A nanobody against an archaeal Fe-S cluster protein

A lysine on a helix stands beside the strands and loops that make up the rest of this site. The target was an archaeal Fe-S cluster protein, and the binder was a 125-residue nanobody. All structures and effects on binding described here came from a predictive model, not from measurement, and are at best reasonable guesses.

Target sequence: MNSHDMYQEHVLDHFAHPRNKEHVKNANALASNVNPLCGDTIGIEIRVKEGVIKTIGFTGTGCAISQASASIITEFVKGKKISAVKRMTSDDVFDVIGVPVTNARKKCALLAFQTIRKALEGVV

Starting nanobody: DVQLVESGGGLVQPGGSLRLSCAASGRTSSNYIMGWFRQAPGKAREFVVAILIESLTVDAVSLEGRFTISRDNAKNTVYLQINSLRPEDTAVYYCASATSVTSFRGNVPFPADYWGQGTLVTVSS

Backbone model:
Amino acid sequence: MNSHDMYQEHVLDHFAHPRNKEHVKNANALASNVNPLCGDTIGIEIRVKEGVIKTIGFTGTGCAISQASASIITEFVKGKKISAVKRMTSDDVFDVIGVPVTNARKKCALLAFQTIRKALEGVV
Amino acid sequence: DVQLVESGGGLVQPGGSLRLSCAASGRTSSNYIMGWFRQAPGKAREFVVAILIESLTVDAVSLEGRFTISRDNAKNTVYLQINSLRPEDTAVYYCASATSVTSFRGNVPFPADYWGQGTLVTVSS
Repeated sequence: MNSHDMYQEHVLDHFAHPRNKEHVKNANALASNVNPLCGDTIGIEIRVKEGVIKTIGFTGTGCAISQASASIITEFVKGKKISAVKRMTSDDVFDVIGVPVTNARKKCALLAFQTIRKALEGVV
Repeated sequence: DVQLVESGGGLVQPGGSLRLSCAASGRTSSNYIMGWFRQAPGKAREFVVAILIESLTVDAVSLEGRFTISRDNAKNTVYLQINSLRPEDTAVYYCASATSVTSFRGNVPFPADYWGQGTLVTVSS
């Protein structure tokens, strides 16, 4: 099994069995976004303590790549410092997803991360 | 464009209840995030409550849970139920929509894309 096949299986697994697709008890940072062009929606709920993402969850509907990205990215940022997440770029997100994202799918792939960034903007 | 029309305002006595409606029209498929604001005479417009995707709600902590938002997607309408009305609830109530909202420790930045024209609620004996 080559690394390309393993990455595609990783994305498919996260789509079929999403991690962190749930409401967060005692969330203290929230954001919701709607993509007006395609109708994709996402809600992000975070419990932040001492500058660290202790718990994170997502809700919403969307295409396969947006849902898989939300599952993958929320799992990746769990336990990380807010400062580290704020320094992440779009290319970092594509690397974490682990498969090529076409130009047509870039907005879907970034929706979850952009919403995480928005939820963290109010946290100093 | 989205148009928002509030209705249901009027004169009520203290302790009463009132239900406001906000009918949305236009490009309503993007109106998953709706909120209510109010503006008392001589005061700044203040956030009351919002309904987010999957019916998650956020409210202003200072209003003590007396304000409940709900949504009927089939009618493209959101409602504001106001209970235990007090004279200080006298205000023009505005409906608003946004494509994003955030909340941190009771601070709810709501960058509204569209506003209704408001409906007046007067609470007096």

Residues are numbered sequentially along each chain, not by an antibody scheme, and substitutions always refer to the binder. At the outset, the backbone of the binder's CDR3 loop paired with a target strand at L30, S32 and V34, while CDR1 and CDR2 lay against nearby residues. Each variant was made from the current lead, initially the starting design, and compared with it.

Variant 1. Y32T shortened a CDR1 tyrosine that rested on target V34. The predicted hold on the target was neither tighter nor looser, and the lead was unchanged. Threonine still reached V34, and binder E54 gained contact with target T59. The aromatic ring appeared dispensable.

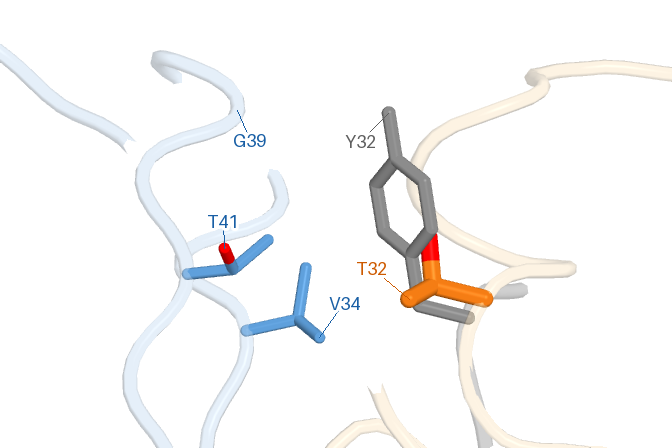
Binder Y32T with target V34, G39 and T41; close-ups show the old side chain in gray, the new one in orange and target residues in blue. These views use one predicted model apiece and draw its polar contacts as dashes; the description keeps to bonds found in a majority of the models.

Variant 2. F104Y added a hydroxyl to the CDR3 ring that lay against target N28, A29, G122 and V123. Predicted binding was higher, and this became the current lead. Tyrosine kept the same neighbors, while binder E54 met target T59. No new hydrogen bond appeared, so the contacts left the gain largely unexplained.

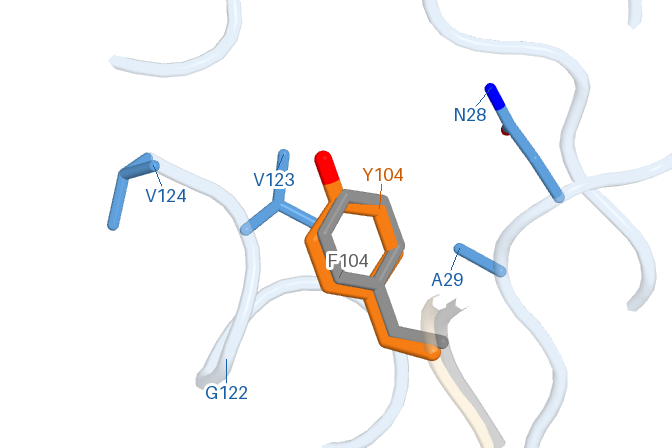
Binder F104Y with target N28, A29, G122, V123 and V124.

Variant 3. T99P replaced a CDR3 threonine that touched target P36 and shared a backbone hydrogen bond with target V34. In the model, the variant fell far short of the current lead and was dropped. The V34 bond survived, but the P36 contact did not. Binder Y32 also left target V34 and T41, and binder E54 lost its hydrogen bond to target G60. Proline's rigid ring may have distorted CDR3 and shifted the neighboring loops.

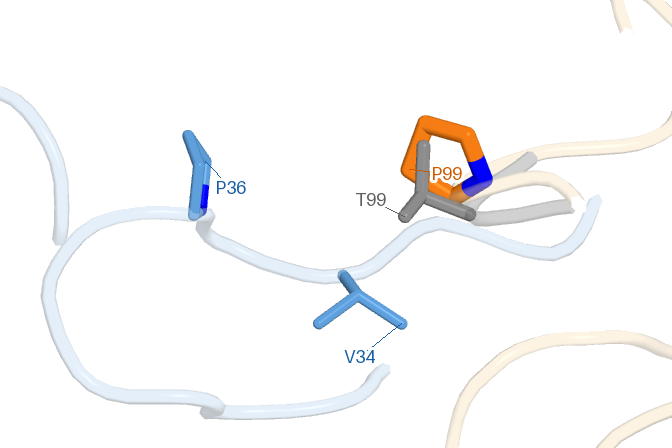
Binder T99P with target V34 and P36.

Variant 4. Y104A removed the ring that covered target N28, A29, G122 and V123. The computed hold became far looser, and tyrosine stayed. The model could no longer place the binder with confidence, so no new contacts could be assigned. A methyl group was probably too small to cover this patch, suggesting that a bulky side chain here anchored the complex.

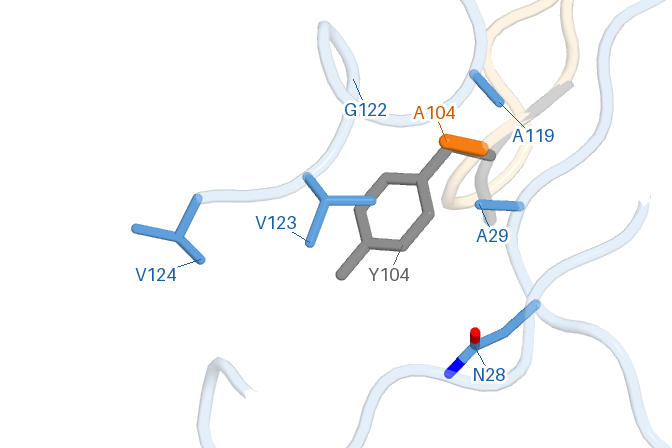
Binder Y104A with target N28, A29, A119, G122, V123 and V124.

Variant 5. S100T and P109K were made together in CDR3, where S100 touched target N33 and P109 had no lasting target contact. Predicted binding was much higher, and both entered the current lead. T100 hydrogen-bonded to N33 and leaned on target K118, while K109 remained out of steady contact. Binder R105 gained a backbone bond with target N28, and binder Y32 left target T41. Threonine's preference for extended backbone may have helped, as may removal of the proline, but neither substitution was tested alone.

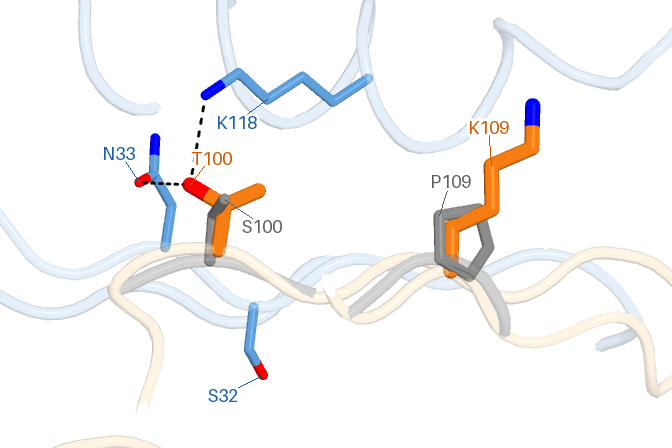
Binder S100T and P109K with target S32, N33 and K118.

Variant 6. L52I and I53F altered CDR2, where L52 touched target S32 and I53 lay across target T41, I42 and G43. The variant was predicted to underperform the current lead and was set aside. I52 only grazed target L30 and S32, while F53 exchanged G43 for target S32 and V34. Binder E54 lost its bond to target G60, and binder T100 left target K118, although it gained a bond to the S32 backbone. The ring may have fitted poorly, but the pair could not settle which substitution was responsible.

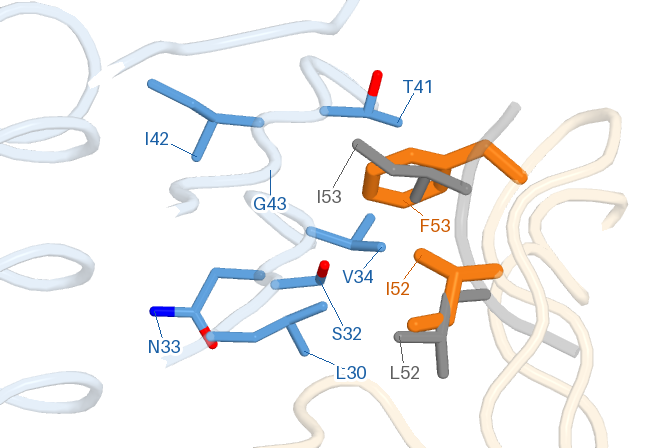
Binder I53F and L52I with target L30, S32, N33, V34, T41, I42 and G43.

Variant 7. L56F enlarged a CDR2 leucine that brushed target L30 and E45, while Y104M replaced the ring on target N28, A29, G122 and V123. The modelled hold was about as tight as before, and neither was adopted. F56 settled on L30, and M104 kept A29 and V123. Binder T28 reached target P36 and L37, and binder N31 bonded to the P36 backbone. Methionine may have supplied the nonpolar bulk that alanine lacked, or the added contacts may have offset a loss.

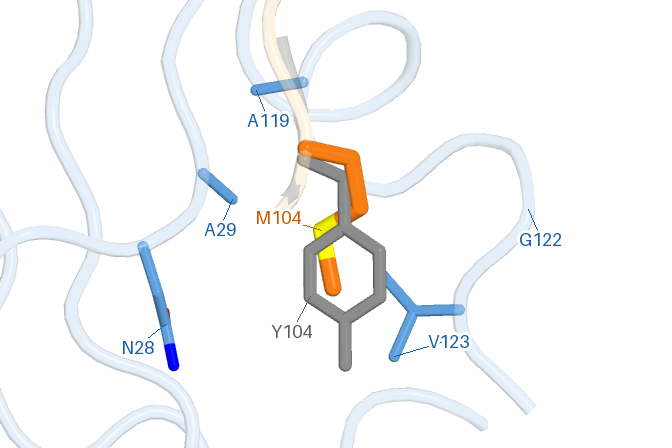
Binder Y104M with target N28, A29, A119, G122 and V123.

Variant 8. T100R replaced the threonine that hydrogen-bonded to target N33 and touched target K118. Predicted binding was lower, so threonine remained. Arginine still lay against K118 but made no bond to N33. It also brought a positive charge close to the lysine's own, and repulsion was a likely cause.

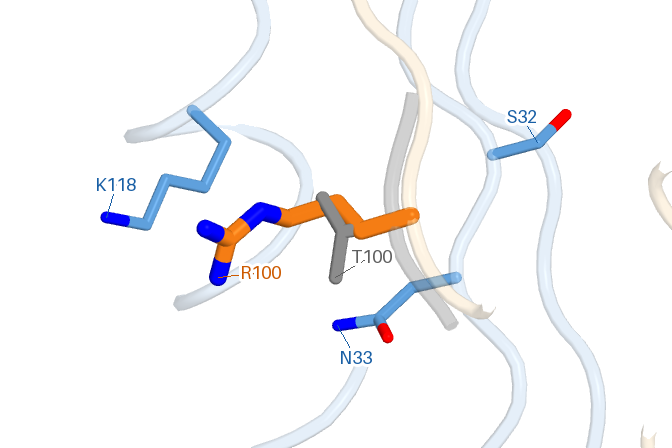
Binder T100R with target S32, N33 and K118.

Variant 9. I53F was made alone, replacing the isoleucine on target T41, I42 and G43. By prediction it underperformed the current lead and was not kept. The ring touched target S32, V34 and T41 but left I42 and G43, and binder E54 again lost its bond to target G60. Phenylalanine was thus unfavorable without L52I, probably because it was too large to lie where isoleucine had.

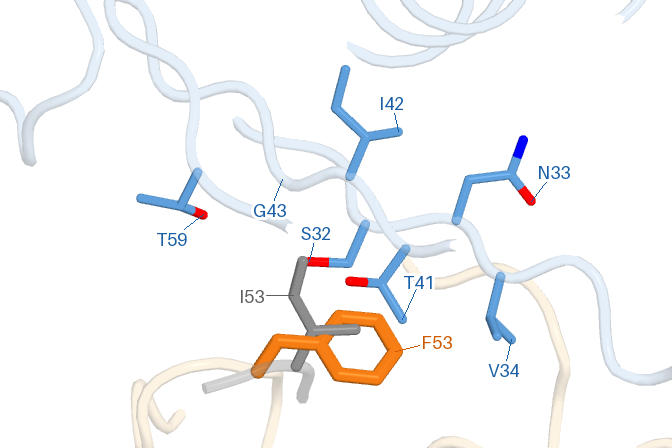
Binder I53F with target S32, N33, V34, T41, I42, G43 and T59.

Variant 10. E54V replaced the CDR2 glutamate that hydrogen-bonded to the backbone of target G60. The predicted hold loosened, and the lead stood. Valine, whose side chain cannot form hydrogen bonds, rested on target T59 instead, and binder V58 left target L30. Branching close to the backbone may have forced the loop into a less suitable shape.

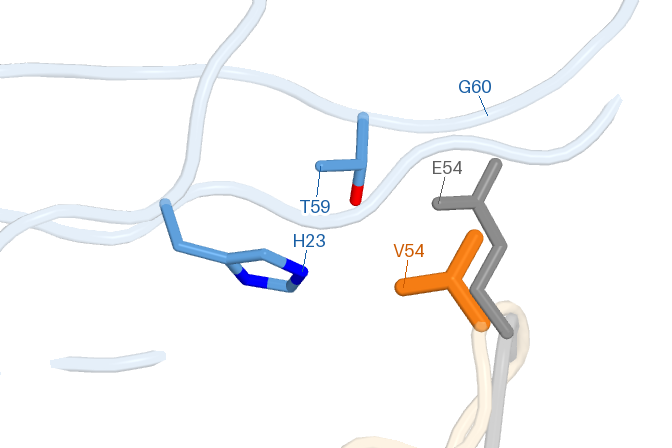
Binder E54V with target H23, T59 and G60.

Variant 11. I53D put a charge in place of the isoleucine on target T41, I42 and G43, and S103V replaced a CDR3 serine that touched target L30 and paired with its backbone. Computed binding was lower, and both were discarded. D53 gave up the isoleucine's contacts for a hydrogen bond to target T59, while V103 engaged L30 as serine had. Binder E54, V58 and Y104 parted from target G60, L30 and N28, respectively. Lost nonpolar packing at position 53 was a plausible cause, though S103V may have contributed.

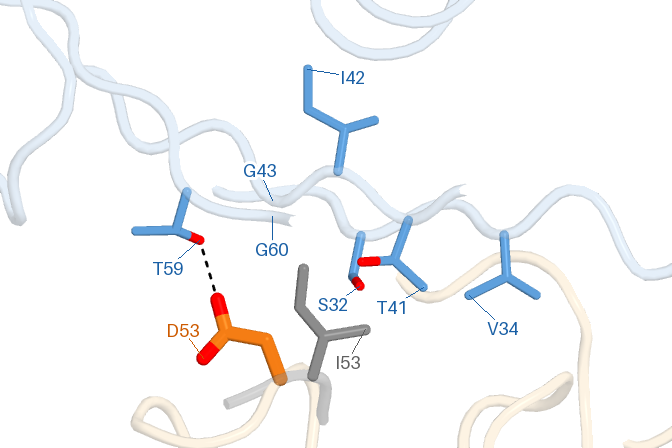
Binder I53D with target S32, V34, T41, I42, G43, T59 and G60.

Variant 12. Y32E replaced a tyrosine that by now only skimmed target V34 and P36, and I53V trimmed the isoleucine on target T41, I42 and G43. In the model, the variant performed like the current lead, which was retained. E32 touched T41. V53 kept T41 and I42, and it both touched target S32 and bonded to it through its own backbone. Binder E54 lost its bond to target G60, evidently at little net cost. Valine probably preserved enough of isoleucine's branched, nonpolar character.

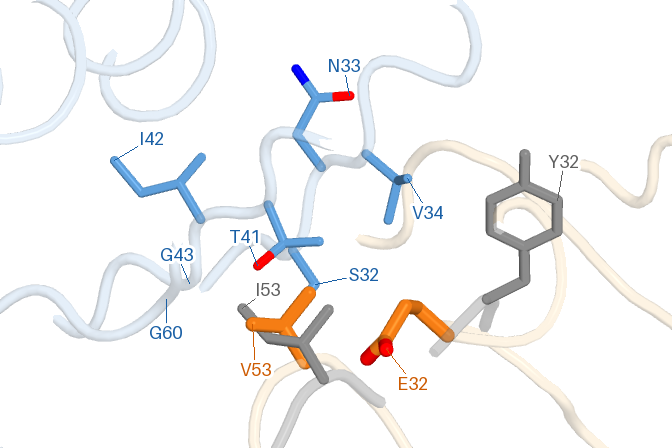
Binder I53V and Y32E with target S32, N33, V34, T41, I42, G43 and G60.

Variant 13. Y32F removed the hydroxyl from the same tyrosine, in light contact with target V34 and P36. The expected hold was essentially unchanged, and tyrosine stayed. Phenylalanine lay against target V34 and T41. Together with the threonine and glutamate variants, this suggested a position with little chemical preference.

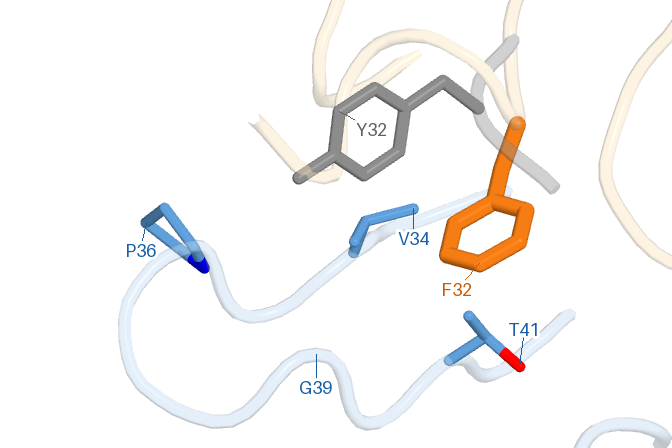
Binder Y32F with target V34, P36, G39 and T41.

Variant 14. E54G removed the side chain that hydrogen-bonded to target G60. Predicted binding was higher, and this became the current lead. The glycine backbone bonded to target H23, binder I53 gained packing and a backbone bond with target S32, and binder L56 settled on target L30. Binder L52 and V58 left S32 and L30, respectively. Since valine and glycine both gave up the G60 bond, their opposite outcomes probably reflected loop shape: glycine allows backbone angles that valine resists.

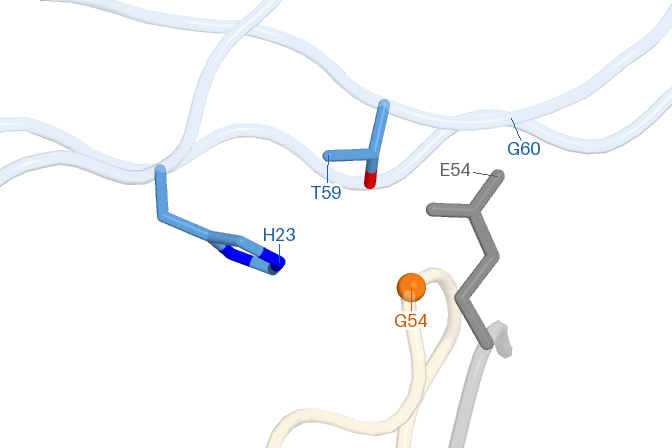
Binder E54G with target H23, T59 and G60.

Variant 15. T100Q lengthened the residue that bonded to target N33 and touched target K118. The variant was predicted to match the current lead and was not adopted. Glutamine lay against both residues without the hydrogen bond, which therefore seemed optional. This strengthened the inference that arginine had been penalized for its charge.

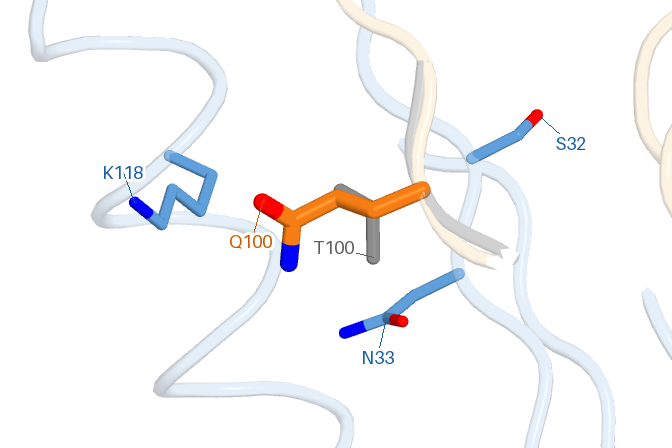
Binder T100Q with target S32, N33 and K118.

Variant 16. R105L replaced a CDR3 arginine that met target N28 through a bond between backbones. The modelled hold was neither tighter nor looser, and arginine was kept. Leucine made the same bond, presumably because it did not depend on the side chain.

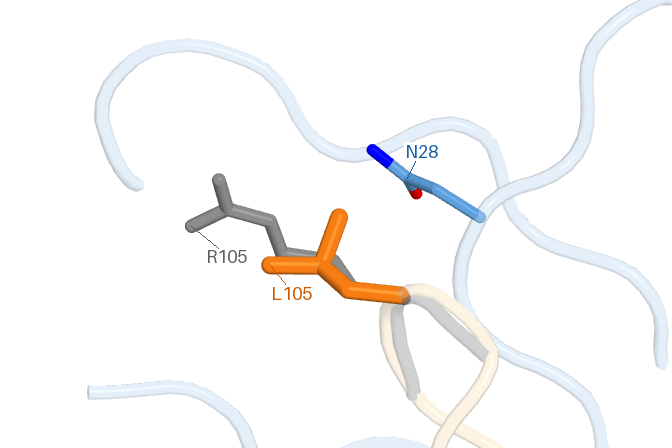
Binder R105L with target N28.

Variant 17. I33L moved the branch point of a CDR1 side chain resting on target S32 and V34. Predicted binding was steady, and the lead was unchanged. Leucine kept both contacts. In CDR2, binder L52 regained target S32, I53 reached target T59, and L56 moved from target L30 to H23. The two isomers apparently covered this surface equally well.

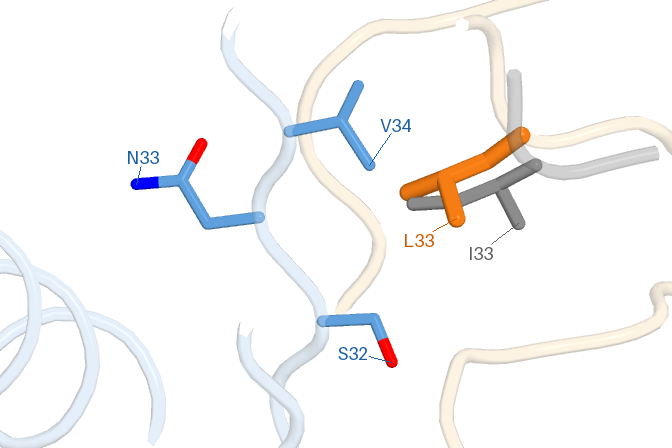
Binder I33L with target S32, N33 and V34.

Variant 18. S103G removed the side chain from the serine that touched target L30 and paired with its backbone. In the model, the variant performed like the current lead, so serine remained. Glycine kept the backbone bond, although neither it nor binder L56 now packed against L30. The main chain appeared to supply most of this position's contribution.

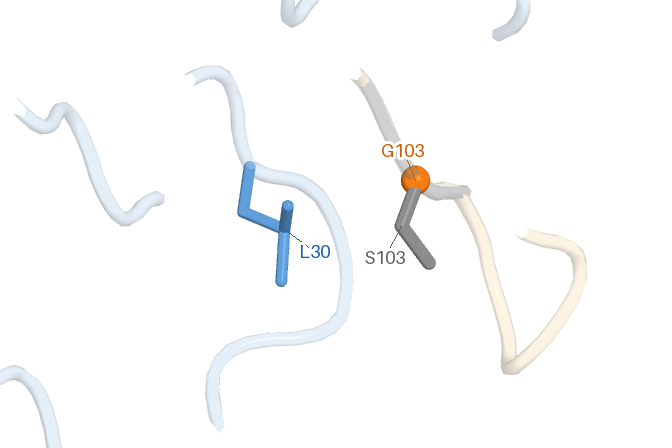
Binder S103G with target L30.

The best design overall was variant 14, carrying E54G, S100T, F104Y and P109K. It was predicted to bind far better than the starting nanobody, with a confidently modelled interface.

Final nanobody: DVQLVESGGGLVQPGGSLRLSCAASGRTSSNYIMGWFRQAPGKAREFVVAILIGSLTVDAVSLEGRFTISRDNAKNTVYLQINSLRPEDTAVYYCASATTVTSYRGNVKFPADYWGQGTLVTVSS

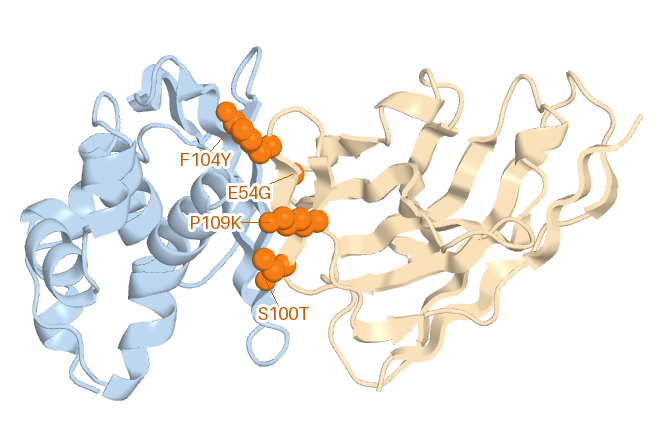
The final complex, with the target in pale blue, the binder in pale orange and the side chains that differ from the start, at positions 54, 100, 104 and 109, as orange spheres.

The predictions favored a binder that paired with the target's strand, using the backbone of CDR3 positions 99, 101, 103 and 105 against target V34, S32, L30 and N28. Side chains mattered little at 103 and 105, but proline at 99 was strongly disfavored. Position 104 called for bulk over target A29, G122 and V123: tyrosine was preferred to phenylalanine, methionine was tolerated alongside L56F, and alanine was to be avoided. Beside target N33 and K118, position 100 suited a neutral polar residue such as threonine or glutamine rather than a positive one, although the gain that came with threonine could not be separated from P109K.

In CDR2, the predictions favored a branched aliphatic residue at 53 over target T41 and I42, and disfavored phenylalanine and probably aspartate. At 54, near target H23, glycine was preferred to glutamate, and valine fared worse than either. CDR1 was more permissive, accepting isoleucine or leucine at 33 against target S32 and V34, and every replacement tried at 32.